# Nanobody mutations at a strand and helix of a Bacillota nuclease

A phenylalanine on an exposed β-strand marks this site on the target, a nuclease from Bacillota. Its ring offers a hydrophobic surface, while the backbone on either side is available for hydrogen bonding. All structures and outcomes here come from computation, not measurement.

Target sequence: MNEARIEQRLNKKVKEHGGLAIKFVSPGFAGVPDRLVLFNGSKIAFAELKAPAKKLRLLQQKRKKQLEELGFKVYKIDSYEAVDRMLEEMVT

Starting nanobody (VHH): EVQLVESGGGLVQPGGSLTLSCAASGFTFGVILQAWYRQAPGKKRELVAGIRDDGRIHYMDSVKGRFTISRDNAKNSVYLQMNSLRAEDTAVYYCARMDINPALEEVVMHWGQGTLVTVSS

Co-folded model of the target and the binder:
């Protein structure tokens, strides 16, 4: 489990590109993503921070699908590479 | 702090209509999502309809064509017009709102207390 190190990289890399990685707080509503990433120009995405190689739980998948139906991107951030891929997609 | 108050729930016969209202109080810097969720007994809370920050609107498949979400930003209110109601629409309906709080560097999803809709013969 390296969630803390992956979170630190996410925060660092997002901040380096002029964005914010912000805590998402939703009391009483389980399975939602942990973070929201914001960039200039109203670019918004959700980030799920997972330990590497963990499968998505059914509830997390349902919540992800609901957010995607609203048109939000939801990234699974379980590695340093996932952070880098997210940034390439959001800042291009 | 943002507070949300739902109204308009009640008992209605199948095929009937209801309009739900959600009034927000408190101020926010930005709204990412305004939505209605519902929770039937023994089920998980599910998204019914939502309006995004960019104005896009989404409906769950089973309510498309029957429900209409709308908002009045001057009144800080969101509405759900529910037509052709069915027994399976029976649930507690919650309004929800994602707000940006830049002072705390958080996005918070606020929930109302819920309003009960019962569709029964």
């Amino acid at each position: 489990m390296n969630e803390a190190r992956i979170e630190q990289r996410l925060n660092k890399k997002v901040k380096e590109h002029g964005g914010l990685a912000i805590k998402f707080v939703s009391p009483g509503f389980a399975g939602v993503p942990d973070r929201l990433v914001l960039f200039n120009g109203s670019k918004i995405a959700f980030a799920e921070l997972k330990a590497p190689a963990k499968k998505l739980r059914l509830l997390q998948q349902k919540r992800k699908k609901q957010l995607e139906e609203l048109g939000f991107k939801v990234y699974k951030i379980d590695s340093y590479e996932a952070v880098d891929r997210m940034l390439e997609e959001m800042v291009t | 702090e943002v507070q949300l108050v739902e109204s308009g729930g009640g008992l209605v016969q199948p095929g009937g209509s209801l309009t739900l209202s959600c009034a927000a109080s408190g101020f926010t810097f930005g709204v990412i999502l305004q939505a209605w969720y519902r929770q039937a007994p023994g089920k998980k809370r599910e998204l019914v309809a939502g309006i995004r920050d960019d104005g896009r609107i989404h409906y769950m498949d089973s309510v498309k064509g029957r429900f209409t979400i709308s908002r009045d930003n001057a009144k800080n209110s969101v509405y759900l017009q529910m037509n052709s109601l069915r027994a399976e629409d029976t649930a507690v309906y919650y309004c929800a709102r994602m707000d940006i709080n830049p002072a705390l560097e958080e996005v918070v999803m606020h929930w109302g207390q819920g309003t009960l809709v019962t569709v029964s013969s």

Numbering is sequential along each chain and follows no antibody scheme. The phenylalanine is target F24, and the binder's CDR3 runs alongside it. CDR1 and CDR2 lie around target L70 and F72, at the end of a helix, and the framework covers target F29. Every mutation is in the binder, and each variant is compared with the parent, the best design up to that point.

## V107A

V107A in CDR3 improves predicted binding and becomes the parent. Valine rests against target I22, F24 and L36. Alanine keeps only the L36 contact, along with the backbone hydrogen bonds to target K23 and V25. Since less packing does better, the smaller side chain may let the two backbones pair more comfortably.

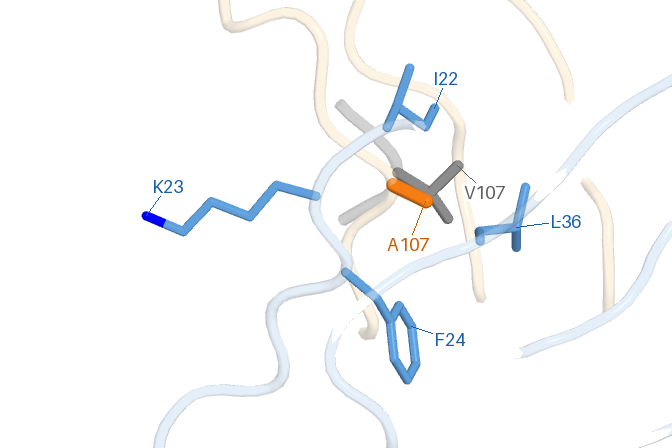
V107A, with the old side chain in gray, the new one in orange, and target I22, K23, F24 and L36 in blue. Only one of the repeated predictions is pictured each time, with dashes for its possible hydrogen bonds; the text goes by what most predictions agree on, which may be fewer bonds.

## H58Y+V108T

With H58Y+V108T, the design is more likely to bind, by the model, and both mutations carry forward. In CDR2, either ring at 58 lies against target E69 and L70, but histidine hydrogen bonds to the backbone of E69, while tyrosine bonds to the glutamate itself. Position 108 in CDR3 only grazes the target before and after, and binder I100 gains contact with target L38. Neither mutation can be credited separately.

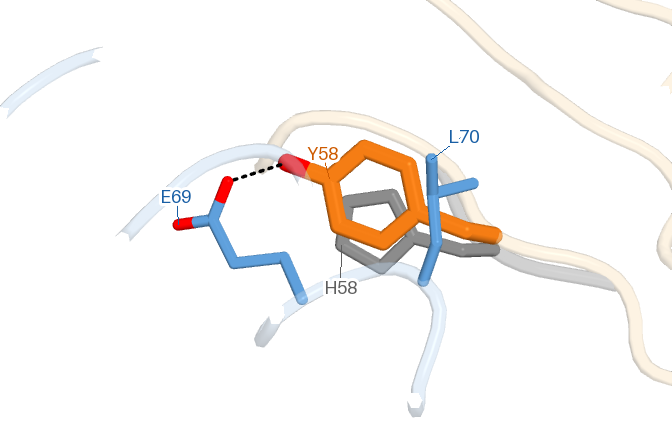
H58Y beside target E69 and L70.

## L33W

L33W in CDR1 greatly reduces predicted binding. The parent's leucine sits against target L70, whereas the variant cannot be placed reliably on the target. The indole is probably too bulky for this space, and leucine stays.

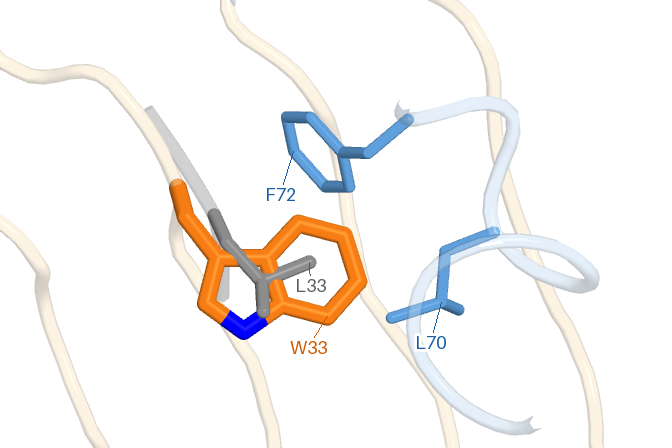
L33W with target L70 and F72.

## E105D+A107V

Predicted binding is reduced for E105D+A107V, so this CDR3 pair is dropped. E105 makes a backbone hydrogen bond with target K23 that aspartate lacks. Valine regains target I22 and F24, while binder I100 loses target L38. The result agrees with the earlier preference for alanine at 107, although the shorter acid may also contribute.

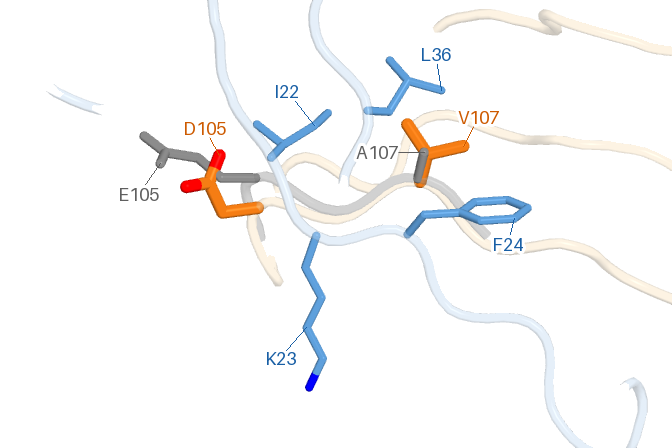
E105D+A107V near target I22, K23, F24 and L36.

## I32L+T108A

I32L+T108A is less likely to bind, by the model, and is set aside. In CDR1, isoleucine touches target I44 and F72, whereas leucine meets target L36 instead. Position 108 remains marginal. The different branching at 32 may fit this hydrophobic patch less well, but its effect is not isolated.

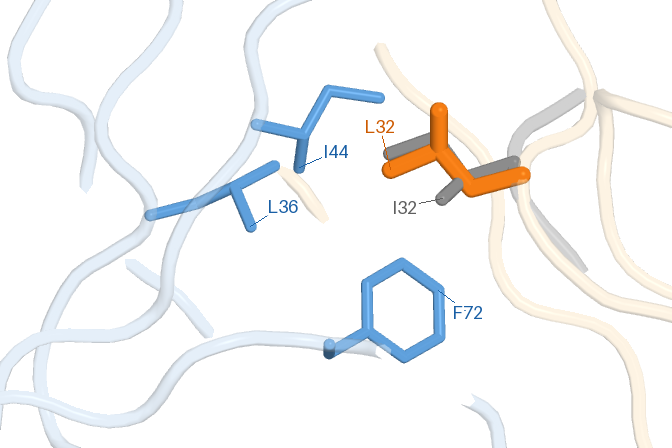
I32L among target L36, I44 and F72.

## Y58H+T108W

Y58H+T108W leaves predicted binding essentially unchanged, and the parent stands. Histidine keeps the packing against target E69 and L70 and returns to bonding with the E69 backbone. Tryptophan lies on target V25 and P27, which threonine only brushes, while binder W111 loses a hydrogen bond to target S26. Position 108 appears to have room for a large ring.

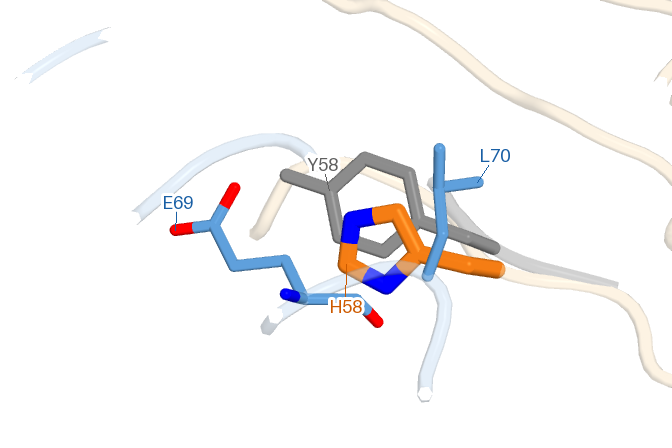
Y58H next to target E69 and L70.

## G50Y+M109I

G50Y+M109I reduces predicted binding and is not kept. In CDR2, tyrosine covers target L70 and bonds to its backbone, where glycine hardly reaches. In CDR3, isoleucine still meets target F24 and S26 but lacks methionine's backbone hydrogen bond with target V25. Binder Y37 and R45 also leave target F29, and R45 loses its bond to target R63. The new contacts, including some elsewhere in CDR3, apparently do not make up for the disturbed strand pairing and framework.

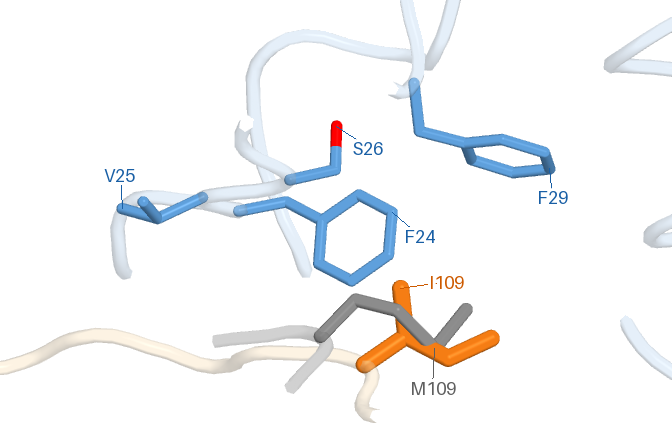
M109I with target F24, V25, S26 and F29.

## Y58K+M98Y

The model makes Y58K+M98Y far less likely to bind, and the parent is retained. No dependable complex emerges, so only the old contacts offer clues. Lysine removes the ring lying on target E69 and L70, and tyrosine puts a rigid ring where the flexible M98 of CDR3 meets target F24 and F46. Either could be responsible.

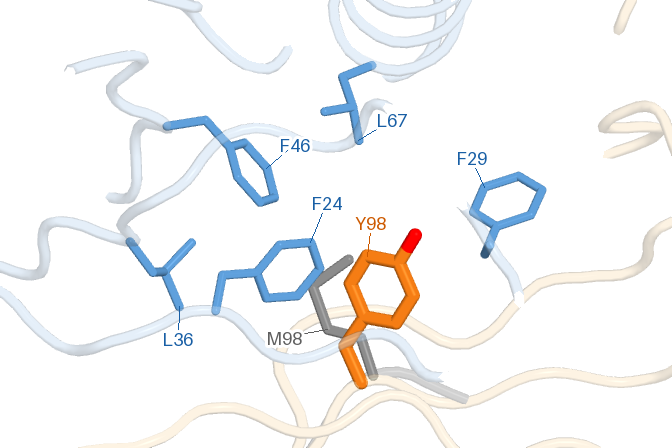
M98Y amid target F24, F29, L36, F46 and L67.

## R52I+Y58V

Predicted binding is sharply reduced by R52I+Y58V, and both are discarded. In the parent, R52 lies on target L70 and F72 and bonds to the backbone of target G71, while Y58 bonds to target E69. The variant's placement is uncertain. Neither new side chain can hydrogen bond and both are shorter, which plausibly loosens CDR2 from the helix end.

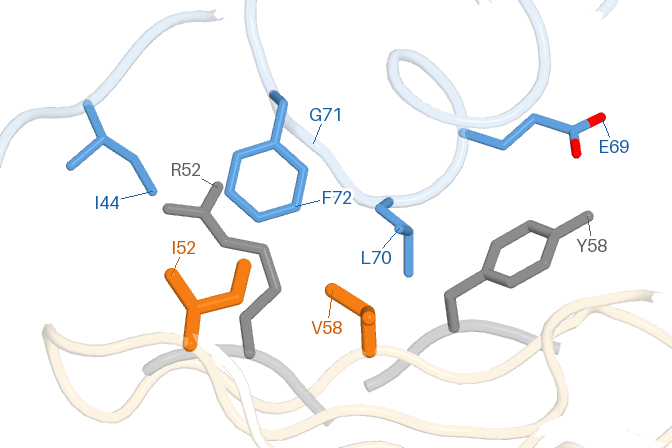
R52I+Y58V with target I44, E69, L70, G71 and F72.

## M98I+E106R

M98I+E106R improves predicted binding, making this CDR3 variant the parent. Isoleucine keeps target F24 but gives up F46, and position 106 shifts from target K23 to V25. Binder L33 gains target F72 and binder T108 settles onto target V25, although binder R45 loses its bond to target R63. A small repositioning may underlie the gain, which cannot be assigned to either mutation.

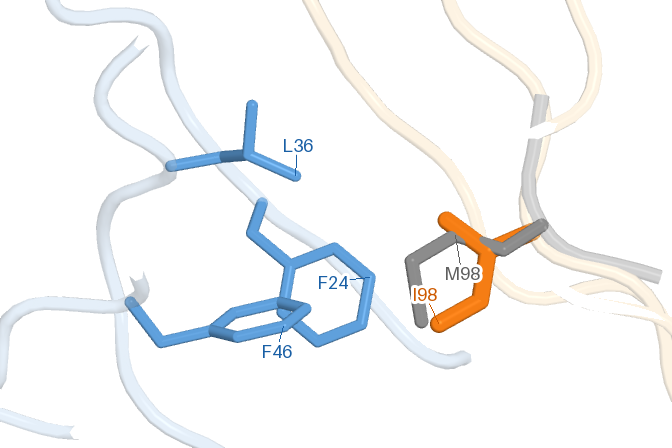
M98I near target F24, L36 and F46.

## Y58V+A107I

Y58V+A107I is much less likely to bind, by the model, and goes no further. It yields no trustworthy arrangement on the target. Valine removes the ring and hydroxyl facing target E69, while isoleucine adds bulk where binder A107 pairs with target K23 and V25. Crowding at 107 would fit the valine results, but Y58V also appears in an earlier large loss.

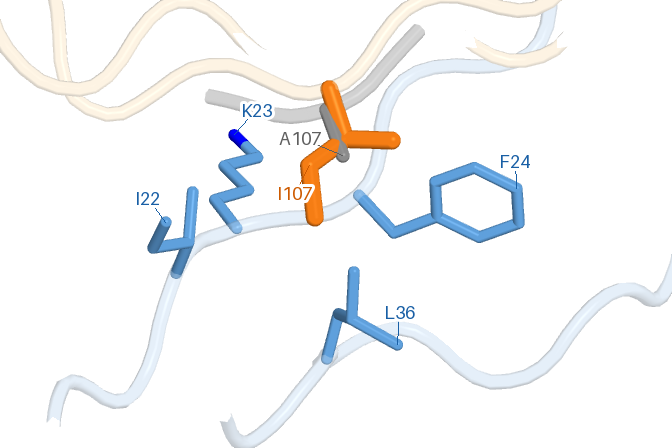
A107I facing target I22, K23, F24 and L36.

## R106Y+A107V

R106Y+A107V has reduced predicted binding, so the parent stays. Arginine rests on target V25, whereas tyrosine only skims the strand. Valine again adds target I22 and F24 and keeps its backbone bonds, but binder R45, L47 and E105 lose contact with target F29, Q66 and I22, respectively. Extra packing at 107 may come at the expense of fit elsewhere.

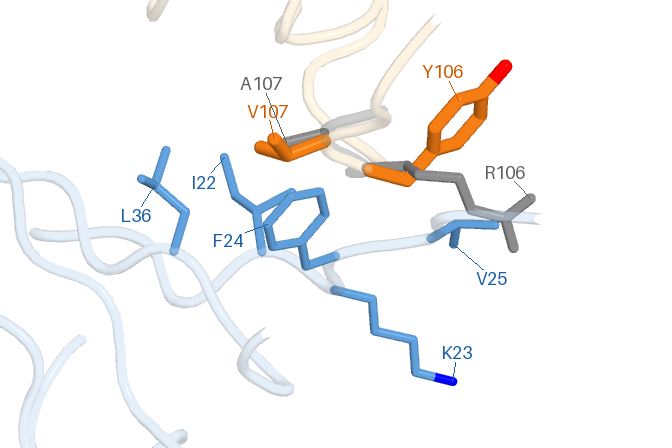
R106Y+A107V along target I22, K23, F24, V25 and L36.

## D53S+A107L

With D53S+A107L, predicted binding is greatly reduced, and neither is adopted. The model finds no convincing way to seat this variant. In the parent, D53 of CDR2 merely brushes target S42, I44 and F72, while A107 is held against the strand. Leucine's bulk is therefore the likelier cause, though serine is not tested alone.

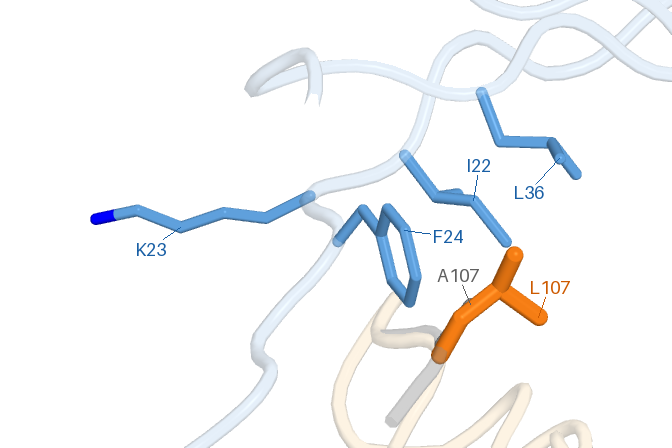
A107L beside target I22, K23, F24 and L36.

## R52Q+D53N

R52Q+D53N makes the design less likely to bind, by the model, and is dropped. Glutamine keeps target F72 and bonds to the backbone of target L70 instead of G71, but loses arginine's packing on both. Asparagine at 53 makes no lasting contact. Arginine's reach and positive charge may better suit the carbonyls exposed at the helix end.

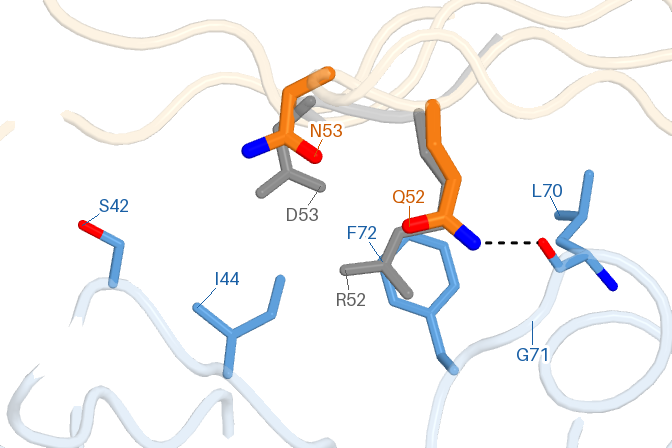
R52Q+D53N with target S42, I44, L70, G71 and F72.

## L33S+T108S

Predicted binding is about the same for L33S+T108S, which does not replace the parent. Serine at 33 keeps target F72 but loses L70, and serine at 108 eases off target V25. Binder Y58 also loses target L70. New contacts from binder R56, I100 and A107, to target G71, L36 and F24 respectively, may compensate.

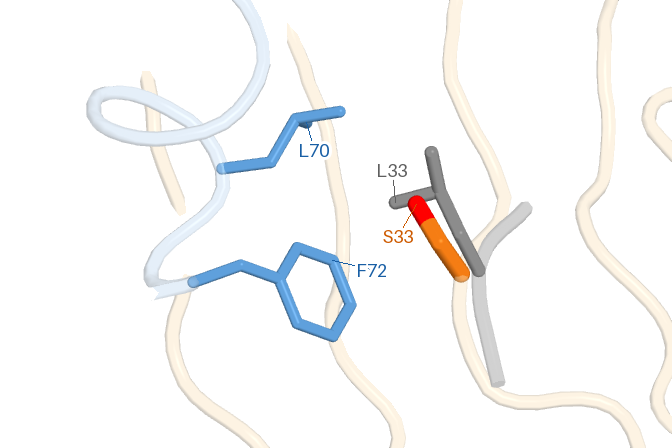
L33S near target L70 and F72.

## G30R+V31T

G30R+V31T in CDR1 improves predicted binding and is carried forward. Neither original residue has a stable target contact. Afterwards, arginine just reaches target S42 and I44, and threonine still has no steady partner. Binder R52 gains a hydrogen bond to the backbone of target L70, suggesting an indirect effect, but the local contacts do not explain the result.

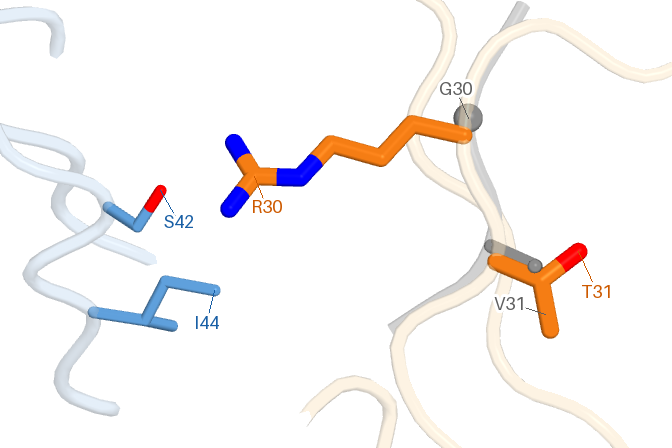
G30R+V31T with target S42 and I44.

## R106K+T108N

R106K+T108N reduces predicted binding and is left out. Lysine touches target V25 as arginine does, but asparagine loses threonine's packing there. Binder L33 also loses target F72, and binder R52 its bond to target L70. These scattered losses may add up, without singling out either mutation.

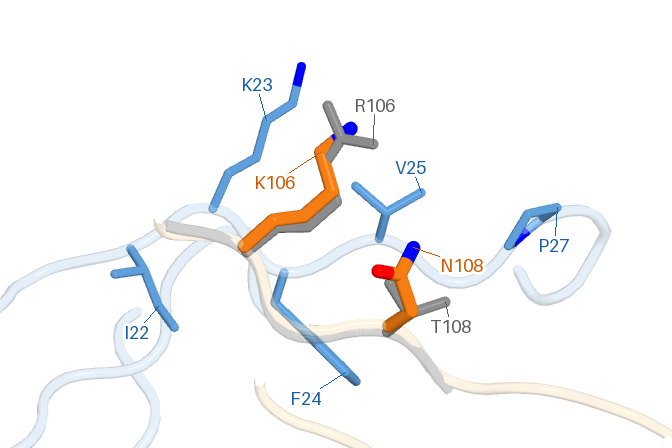
R106K+T108N along target I22, K23, F24, V25 and P27.

## Y58H

On its own, Y58H leaves predicted binding effectively unchanged, and tyrosine is retained. Histidine again lies on target E69 and L70 and bonds to the E69 backbone. Binder R30 gains a bond to the backbone of target S42, while binder R52 loses its bond to target L70. Either polar ring seems to serve, which hints that V108T mattered in the earlier pair, though the parent differs.

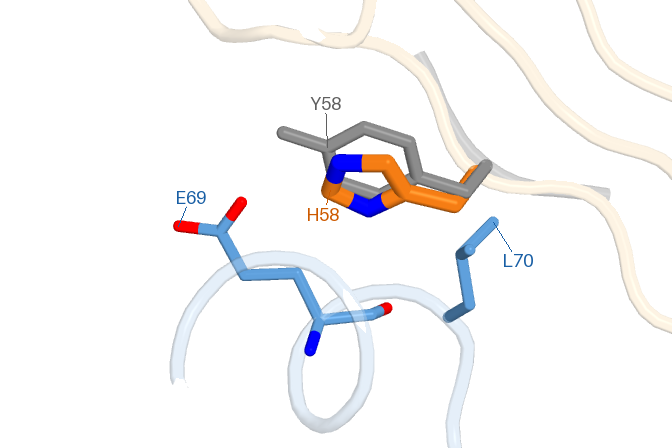
Y58H against target E69 and L70.

## I98M+E105D

By the model, I98M+E105D is less likely to bind, and the parent remains. Methionine regains target F46 alongside F24. Aspartate trades glutamate's packing on target L20 and I22 for a backbone bond with target K23. Binder L33 and M109 lose target F72 and F29, respectively. Both variants containing E105D fare worse, but neither separates it from its partner mutation.

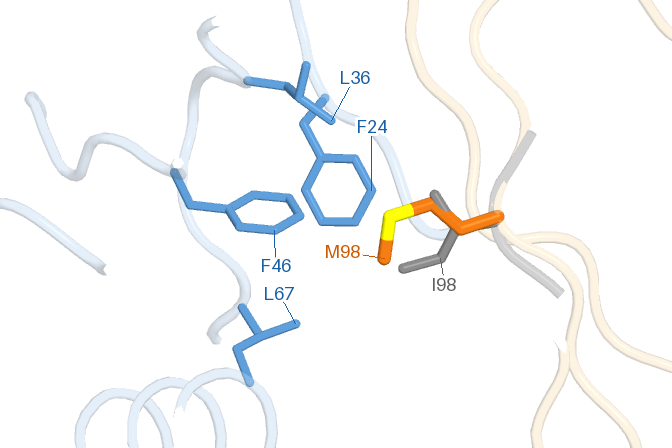
I98M among target F24, L36, F46 and L67.

## G30R+V31T+H58Y+M98I+E106R+V107A+T108 from V108T

The best design overall carries G30R+V31T+H58Y+M98I+E106R+V107A+V108T. Its predicted binding is greatly improved over the start, and its interface is modelled with confidence.

Final sequence: EVQLVESGGGLVQPGGSLTLSCAASGFTFRTILQAWYRQAPGKKRELVAGIRDDGRIYYMDSVKGRFTISRDNAKNSVYLQMNSLRAEDTAVYYCARIDINPALERATMHWGQGTLVTVSS

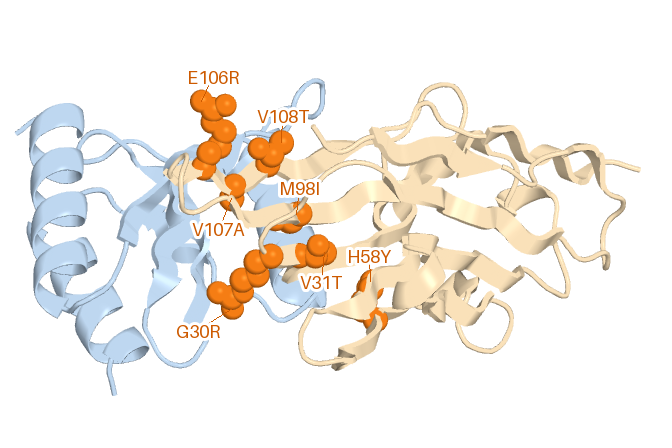
The whole final complex, with the target in pale blue, the binder in pale orange and side chains that differ from the start as orange spheres.

## What this target wants from a binder

The predictions favor a CDR3 that pairs with the backbone of target K23 and V25 through binder positions 107 and 109. Alanine at 107 is the best-supported choice, since every variant that enlarges it does worse. Around target F24, the favored design places hydrophobic, nonaromatic I98 and M109, with E105 and R106 further along the strand, although these preferences come from paired mutations. Position 108 appears to accept side chains from serine to tryptophan.

At the target's helix end, the predictions favor a long hydrogen bond donor, arginine, at binder 52 and a polar ring, tyrosine or histidine, at 58. Binder I32 and L33 cover the hydrophobic patch around target F72, while framework Y37, R45 and W111 surround target F29.

The model argues most directly against tryptophan at 33 and extra bulk at 107. Variants that replace R52 or remove the ring at 58 also do poorly, always alongside another mutation. Added local contact is a poor guide to predicted binding when strand pairing or framework packing is lost with it.